A nanobody against a bacterial four helix bundle protein

The surface that this nanobody covered was a stretch of helices, rich in charged side chains with hydrophobic ones between them, together with a neighbouring loop. It belonged to our target, a bacterial four helix bundle protein.

The target sequence was: MSKAQLEISNIKTKMSNEVQITKHKFDLEERTSIFAEEVIDFLKLLGSNPINRILISQLTRSACSIGANYMEADAAESKKDFKHKISICKKEAKETRHWLRMVAKANPDYQEKCRQLWREAHELLLIFSTILKK

The nanobody started as: QVQLQESGGGLVQPGGSLRLSCAASGFDLGLVWMSWVRQAPGEGREWVSTIIFSGGRTYYADSVKGRFTIARDNVKNTLYLLMDSLKSDDTAVYYCARQKMGRGRFDYWGQGTQVTVSS

Modelled complex:
């Protein structure tokens, strides 16, 4: 069996790698909470130095703010207030991607974890963008 | 290079127990989301269980809740599935997979290990 045939099999596995875990509407409150918890626990692994201290502070604030502002949006009493809070969620998700890039630069051994978190922040950004278009 | 290698499958009677192992190399298993997914003959892939990085929180499909336990050993870089009270419906090839956050998507798969539950 050639290396090319093995590579084709791996590509097909990746292309069919989406498995439906649930058909239920995703609970965005829980998803944003899990994301913040993942960021917090990850940041505890980083070395203690002046650069990381700043990055930890910035990423913690932006990542936790996504869920916090979503909870305010969920409690909003007007469409205008709801959309305002969702736009803040979107902004914080964009900023979180930036800080994850900075953490990856400062902590090369954790680049793959940073990429995982970056992808989730990006998906949250897309979700909030979709909500804002409605 | 990322590799996942499952082992521990076999033939077992209904009501029996089995422990599957998944040795990981090329990445730190404890920093990512890891899952078990199974495929019965002639069927699509069915998600079984996930363990995430934060707090080692675990999730299970309704069909296996209370009977299966996902666990990991970060020192050995190994994922486990402890299966109790096995039923014929649990007969499948079991795959270890590295999961992307957000559920339902996986970037690396093992080759699978066969579990057969029959009398």
């Amino acid at each position: 069996m050639s290396k090319a045939q093995l590579e084709i099999s791996n590509i097909k596995t990746k292309m069919s790698n989406e498995v439906q875990i649930t058909k239920h509407k995703f609970d965005l409150e829980e998803r944003t909470s899990i994301f913040a918890e993942e960021v917090i626990d990850f940041l505890k692994l980083l070395g203690s130095n002046p650069i990381n201290r700043i990055l930890i502070s910035q990423l913690t604030r932006s990542a936790c703010s996504i869920g916090a502002n979503y909870m305010e949006a969920d409690a909003a009493e007007s469409k205008k207030d709801f959309k305002h809070k969702i736009s803040i969620c979107k902004k914080e998700a964009k900023e979180t991607r930036h800080w994850l890039r900075m953490v990856a630069k400062a902590n090369p051994d954790y680049q793959e974890k940073c990429r995982q978190l970056w992808r989730e922040a990006h998906e949250l950004l897309l979700i909030f963008s979709t909500i804002l278009k409605k | 290079q990322v590799q996942l290698q499952e082992s521990g499958g076999g033939l077992v009677q209904p009501g029996g127990s089995l422990r599957l192992s998944c040795a990981a190399s090329g990445f730190d298993l404890g920093l990512v989301w890891m899952s078990w997914v199974r495929q019965a003959p002639g069927e699509g892939r069915e998600w079984v269980s996930t363990i995430i990085f934060s707090g080692g929180r675990t999730y299970y499909a309704d069909s296996v809740k209370g009977r299966f336990t996902i666990a990991r050993d970060n020192v050995k870089n190994t994922l486990y599935l402890l299966m109790d009270s096995l039923k014929s419906d649990d007969t499948a090839v079991y795959y270890c997979a590295r999961q992307k956050m957000g559920r339902g998507r996986f970037d690396y798969w093992g080759q699978g290990t066969q579990v057969t539950v029959s009398s």

All structures and binding effects here were computed, and only experiments could confirm them. Each step swapped one or two binder residues in the working design, meaning the best so far, with positions numbered sequentially along each chain.

We began in CDR1 with V to S at position 32, where valine only grazed target Q116. Predicted binding became much stronger, and the swap was kept. Serine hydrogen-bonded to Q116, and the pose shifted so that binder L31 rested against target K113. A hydroxyl probably suited the glutamine amide better than a methyl group did.

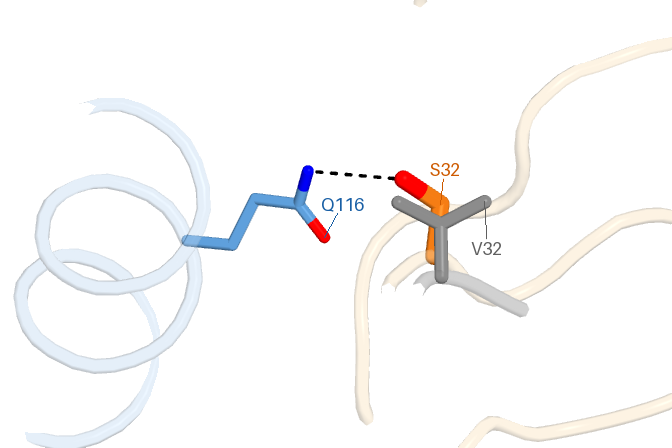
V to S at position 32 beside target Q116, with the old side chain gray, the new one orange and the target's residues blue. Dashes in these pictures mark polar contacts in a single prediction; the discussion ignores those that don't recur across predictions.

The next step paired F to Y at position 53 with R to K at position 103. In CDR2, F53 lay against target E38, D41, F42, L45 and K113, while R103 in CDR3 sat near the similarly charged target R31. The pair gave far weaker predicted binding. The nanobody docked differently, with Y53 on target Q116, L117 and E120 and K103 skimming target F26, D27 and L28. Perhaps the original site could not accommodate a hydroxyl, though neither swap was tested alone.

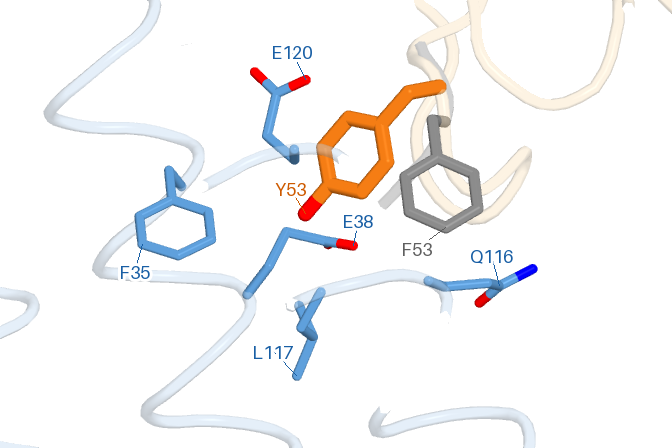
F to Y at position 53 near target Q116, L117 and E120, with the old binder laid onto the new pose.

Then came F to L at position 53, replacing that same ring between target E38, D41, F42, L45 and K113. Binding was predicted to be much weaker. Leucine kept the backbone hydrogen bond to E38 but lost L45 and K113, suggesting that the site needed the reach of a ring as well as its hydrophobicity.

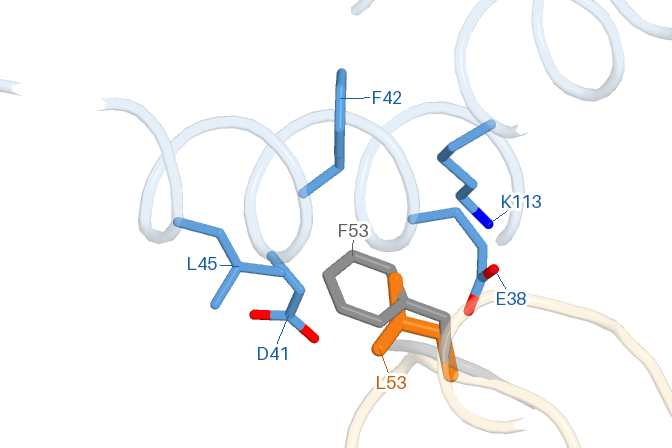
F to L at position 53 among target E38, D41, F42, L45 and K113.

In CDR3, M to F at position 101 replaced a side chain nestled against target E38, L117 and E120. Predicted binding weakened sharply. No reliable pose emerged, so we could only suspect that flexible methionine fitted where a rigid ring did not.

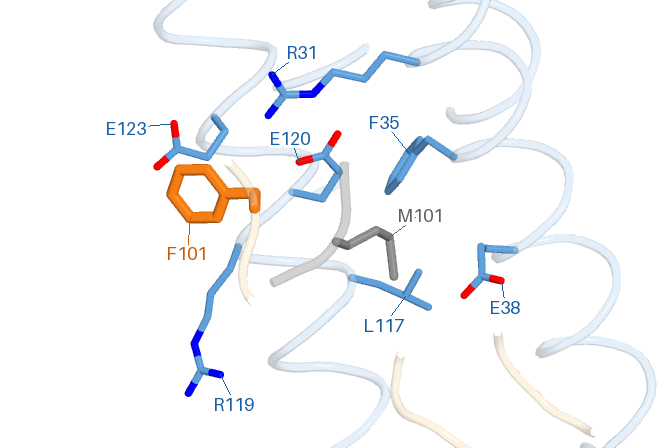
M to F at position 101 near target E38, L117 and E120, laid onto the earlier pose.

F to L at position 53 returned alongside R to H at position 103, altering the ring against target F42 and L45 and the charge near target R31. The result was far weaker predicted binding. Leucine again fell short of target L45 and K113, while histidine brushed R31. Any relief of charge repulsion apparently failed to make up for the missing ring.

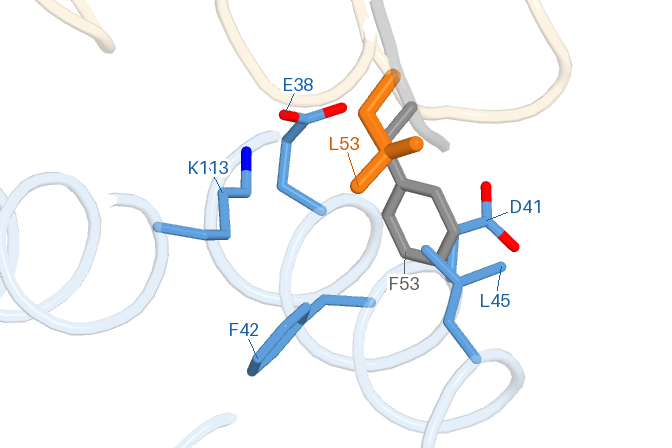
F to L at position 53 with target E38, D41, F42, L45 and K113.

Next door, the swap was S to R at position 54. Serine sat against target E37 and E38, hydrogen-bonding to D41 and, through its backbone, to E38. Modelled binding was much weaker, and the variant could not be placed with confidence. Although arginine complements acidic residues in charge, it was probably too bulky here.

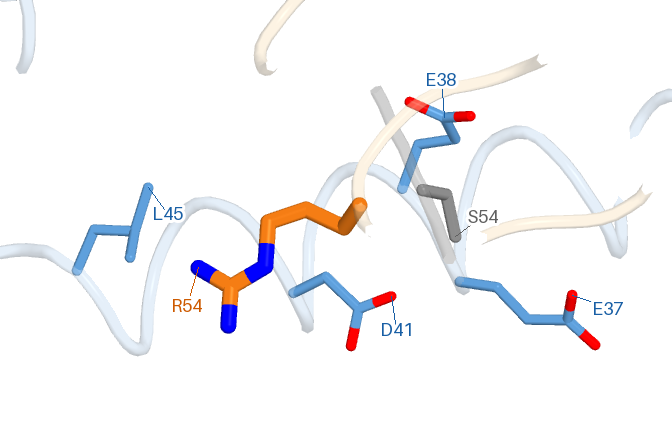
S to R at position 54 near target E37, E38 and D41.

The following step combined S to T at position 54, beside target E37, E38 and D41, with K to L at position 100, where lysine had no lasting contact. Predicted binding was stronger, and both swaps entered the working design. Threonine preserved serine's contacts, and leucine just reached target R119. Threonine's branching may have steadied the loop, or losing a positive charge near R119 may have helped.

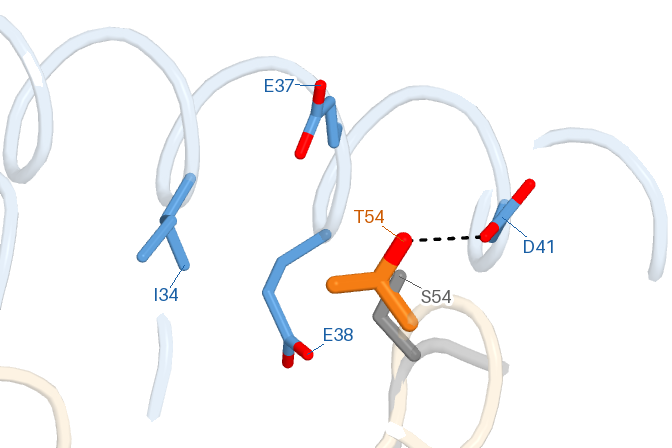
S to T at position 54 with target I34, E37, E38 and D41.

We then had Q to F at position 99 and G to S at position 102. Glutamine made no consistent contact, and glycine lightly touched target R31 and E120. Together they made predicted binding far weaker. There was no dependable pose to explain why, though either swap could have disturbed the shape of CDR3.

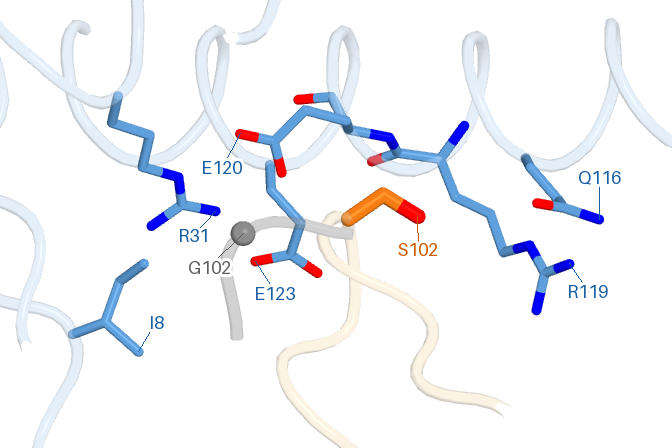
G to S at position 102 near target R31 and E120, laid onto the earlier pose.

Next was R to S at position 103, whose arginine by now formed a salt bridge with target E123. Predicted binding strengthened, and serine was carried forward. It made only glancing contact with target R31, E120 and E123, while binder R105 took over the salt bridge. The small residue plausibly eased crowding or repulsion near R31 without leaving E123 unpaired.

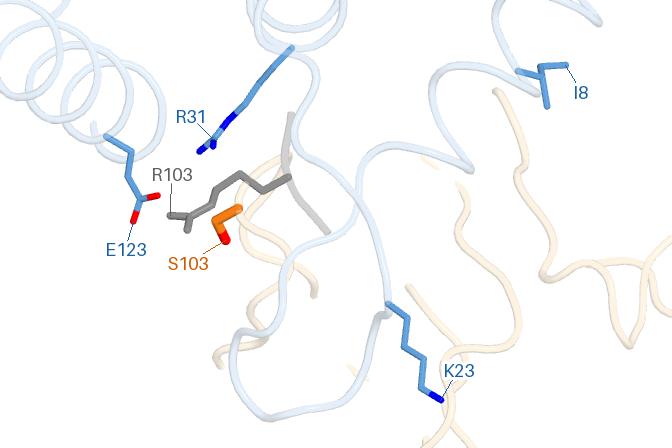
R to S at position 103 near target R31 and E123.

Another step joined F to W at position 53, in the site around target F42 and L45, with G to S at position 102, close to target R31 and E120. Computed binding came out much weaker. Tryptophan kept the same neighbours but lost the backbone hydrogen bond to target E38, and serine leaned on target F26 and R31. The larger ring may have displaced the backbone, although serine could have contributed.

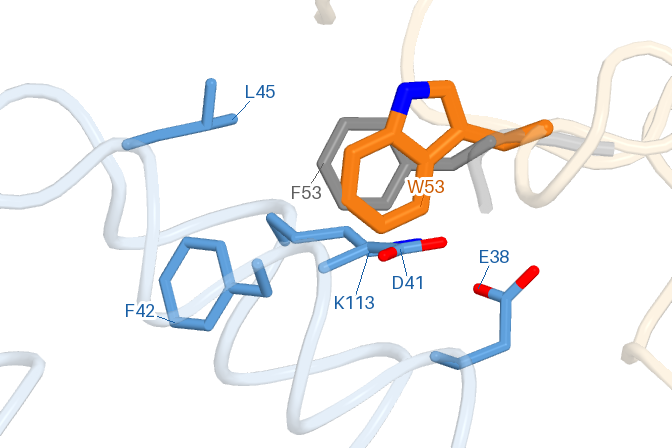
F to W at position 53 among target E38, D41, F42, L45 and K113.

F to W at position 53 was also tried with T to S at position 54. Both old residues made backbone hydrogen bonds to target E38. Again, predicted binding was far weaker. W53 lacked its bond, and S54 no longer rested on target E37. A new salt bridge from binder R57 to target E30 did not compensate. The recurring loss pointed toward tryptophan without isolating it.

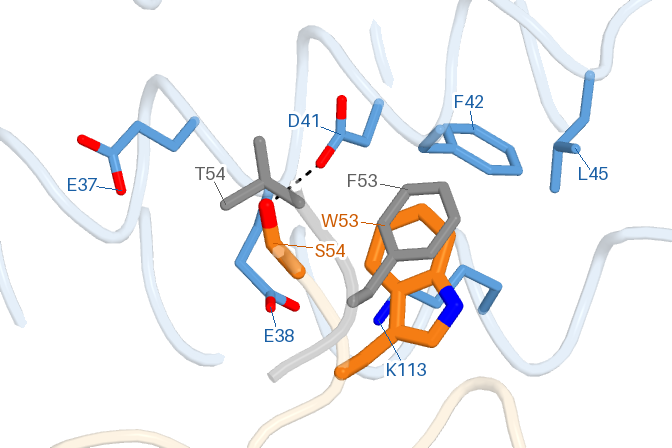
F to W at position 53 and T to S at position 54 beside target E37, E38, D41 and F42.

With Y to H at position 59, we turned to a tyrosine that merely brushed target I34. Predicted binding was essentially unchanged, and the working design kept tyrosine. Histidine found no stable partner, so that light contact probably mattered little.

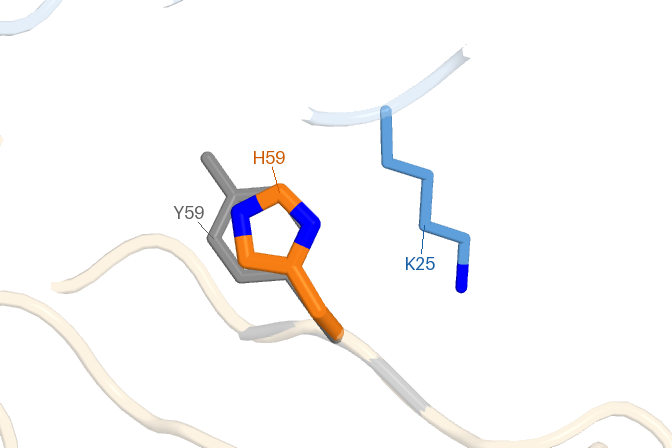
Y to H at position 59 near target K25, with the old binder laid onto the new pose.

Back in CDR3, G to Y at position 102 accompanied S to R at position 103. Both old residues grazed target R31 and E120, and serine also E123. This variant had weaker predicted binding. Tyrosine lay against R31, while arginine scarcely reached target I11 and E123. The added bulk may have suited this turn poorly.

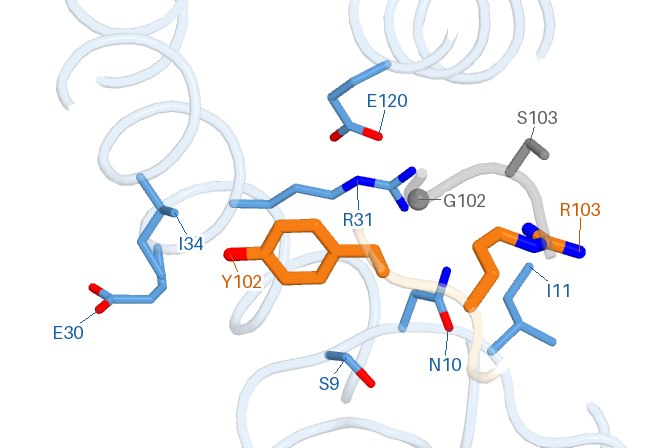
G to Y at position 102 and S to R at position 103 near target I11, R31 and E120.

S to D at position 32 came with G to N at position 104. Serine hydrogen-bonded to target Q116, and glycine skimmed target E18. Weaker binding was predicted. Aspartate retained the bond and asparagine met target I21, but despite gaining other contacts, the shifted pose lost binder L31's packing against target K113 and binder D107's salt bridge to target R119. Those losses may have outweighed the gains.

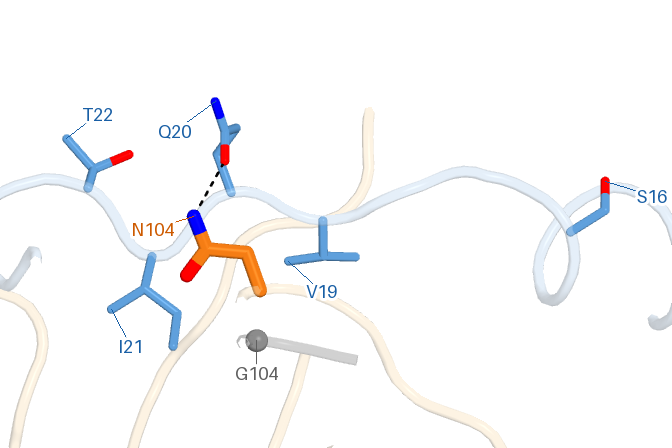
G to N at position 104 beside target V19, Q20, I21 and T22.

In CDR2, I to N at position 52 was combined with Y to D at position 59. Both old residues lightly touched target I34, and isoleucine also E38. Predicted binding turned much weaker. Asparagine held no contact, aspartate grazed target H24 and F26, and binder F53 and T54 both lost their backbone hydrogen bonds to target E38. The old residues may have helped position the loop.

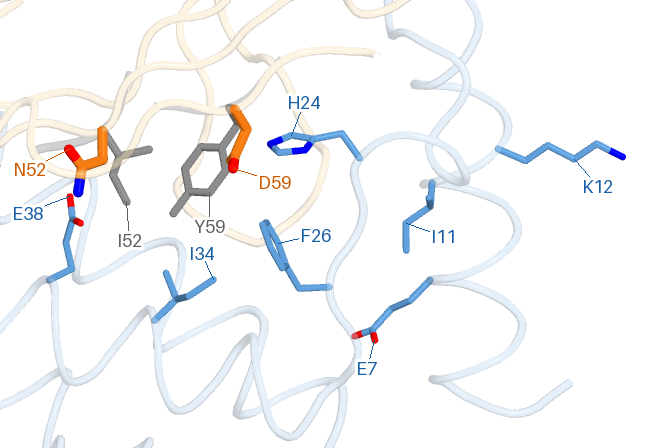
I to N at position 52 and Y to D at position 59 with target H24, F26, I34 and E38.

The best design overall therefore carried V to S at position 32, S to T at position 54, K to L at position 100 and R to S at position 103. Its predicted binding was much stronger than at the start, with a confidently modelled interface.

Its sequence was: QVQLQESGGGLVQPGGSLRLSCAASGFDLGLSWMSWVRQAPGEGREWVSTIIFTGGRTYYADSVKGRFTIARDNVKNTLYLLMDSLKSDDTAVYYCARQLMGSGRFDYWGQGTQVTVSS

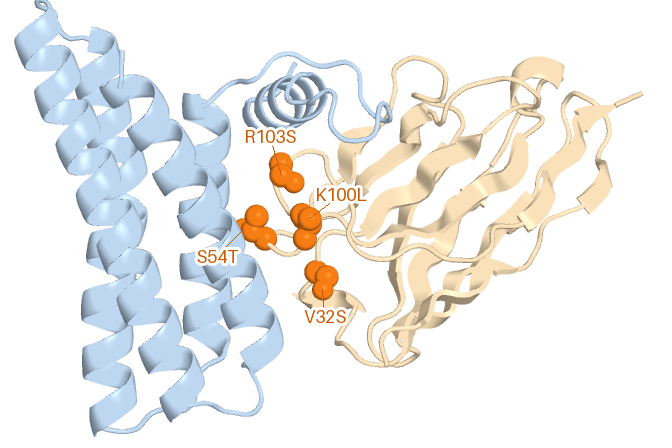
The whole final complex, with the target pale blue, the binder pale orange and side chains that differ from the start as orange spheres.

So what did this target want? Around target E38 and D41, the predictions favored phenylalanine at binder position 53 and a small hydroxyl side chain at 54, with binder W33 also holding E38. They favored serine at 32 for target Q116, flexible methionine at 101 against target L117, and small residues at 102 through 104. Binder L31 and L100 added packing, while binder R57, R98, R105 and D107 paired with target E37, E112, E123 and R119, respectively.

The predictions argued against leucine at 53, arginine at 54 and phenylalanine at 101. Less certainly, since those swaps came in pairs, they also disfavored larger rings at 53, bulk in the CDR3 turn, and polar replacements at 52 and 59 together.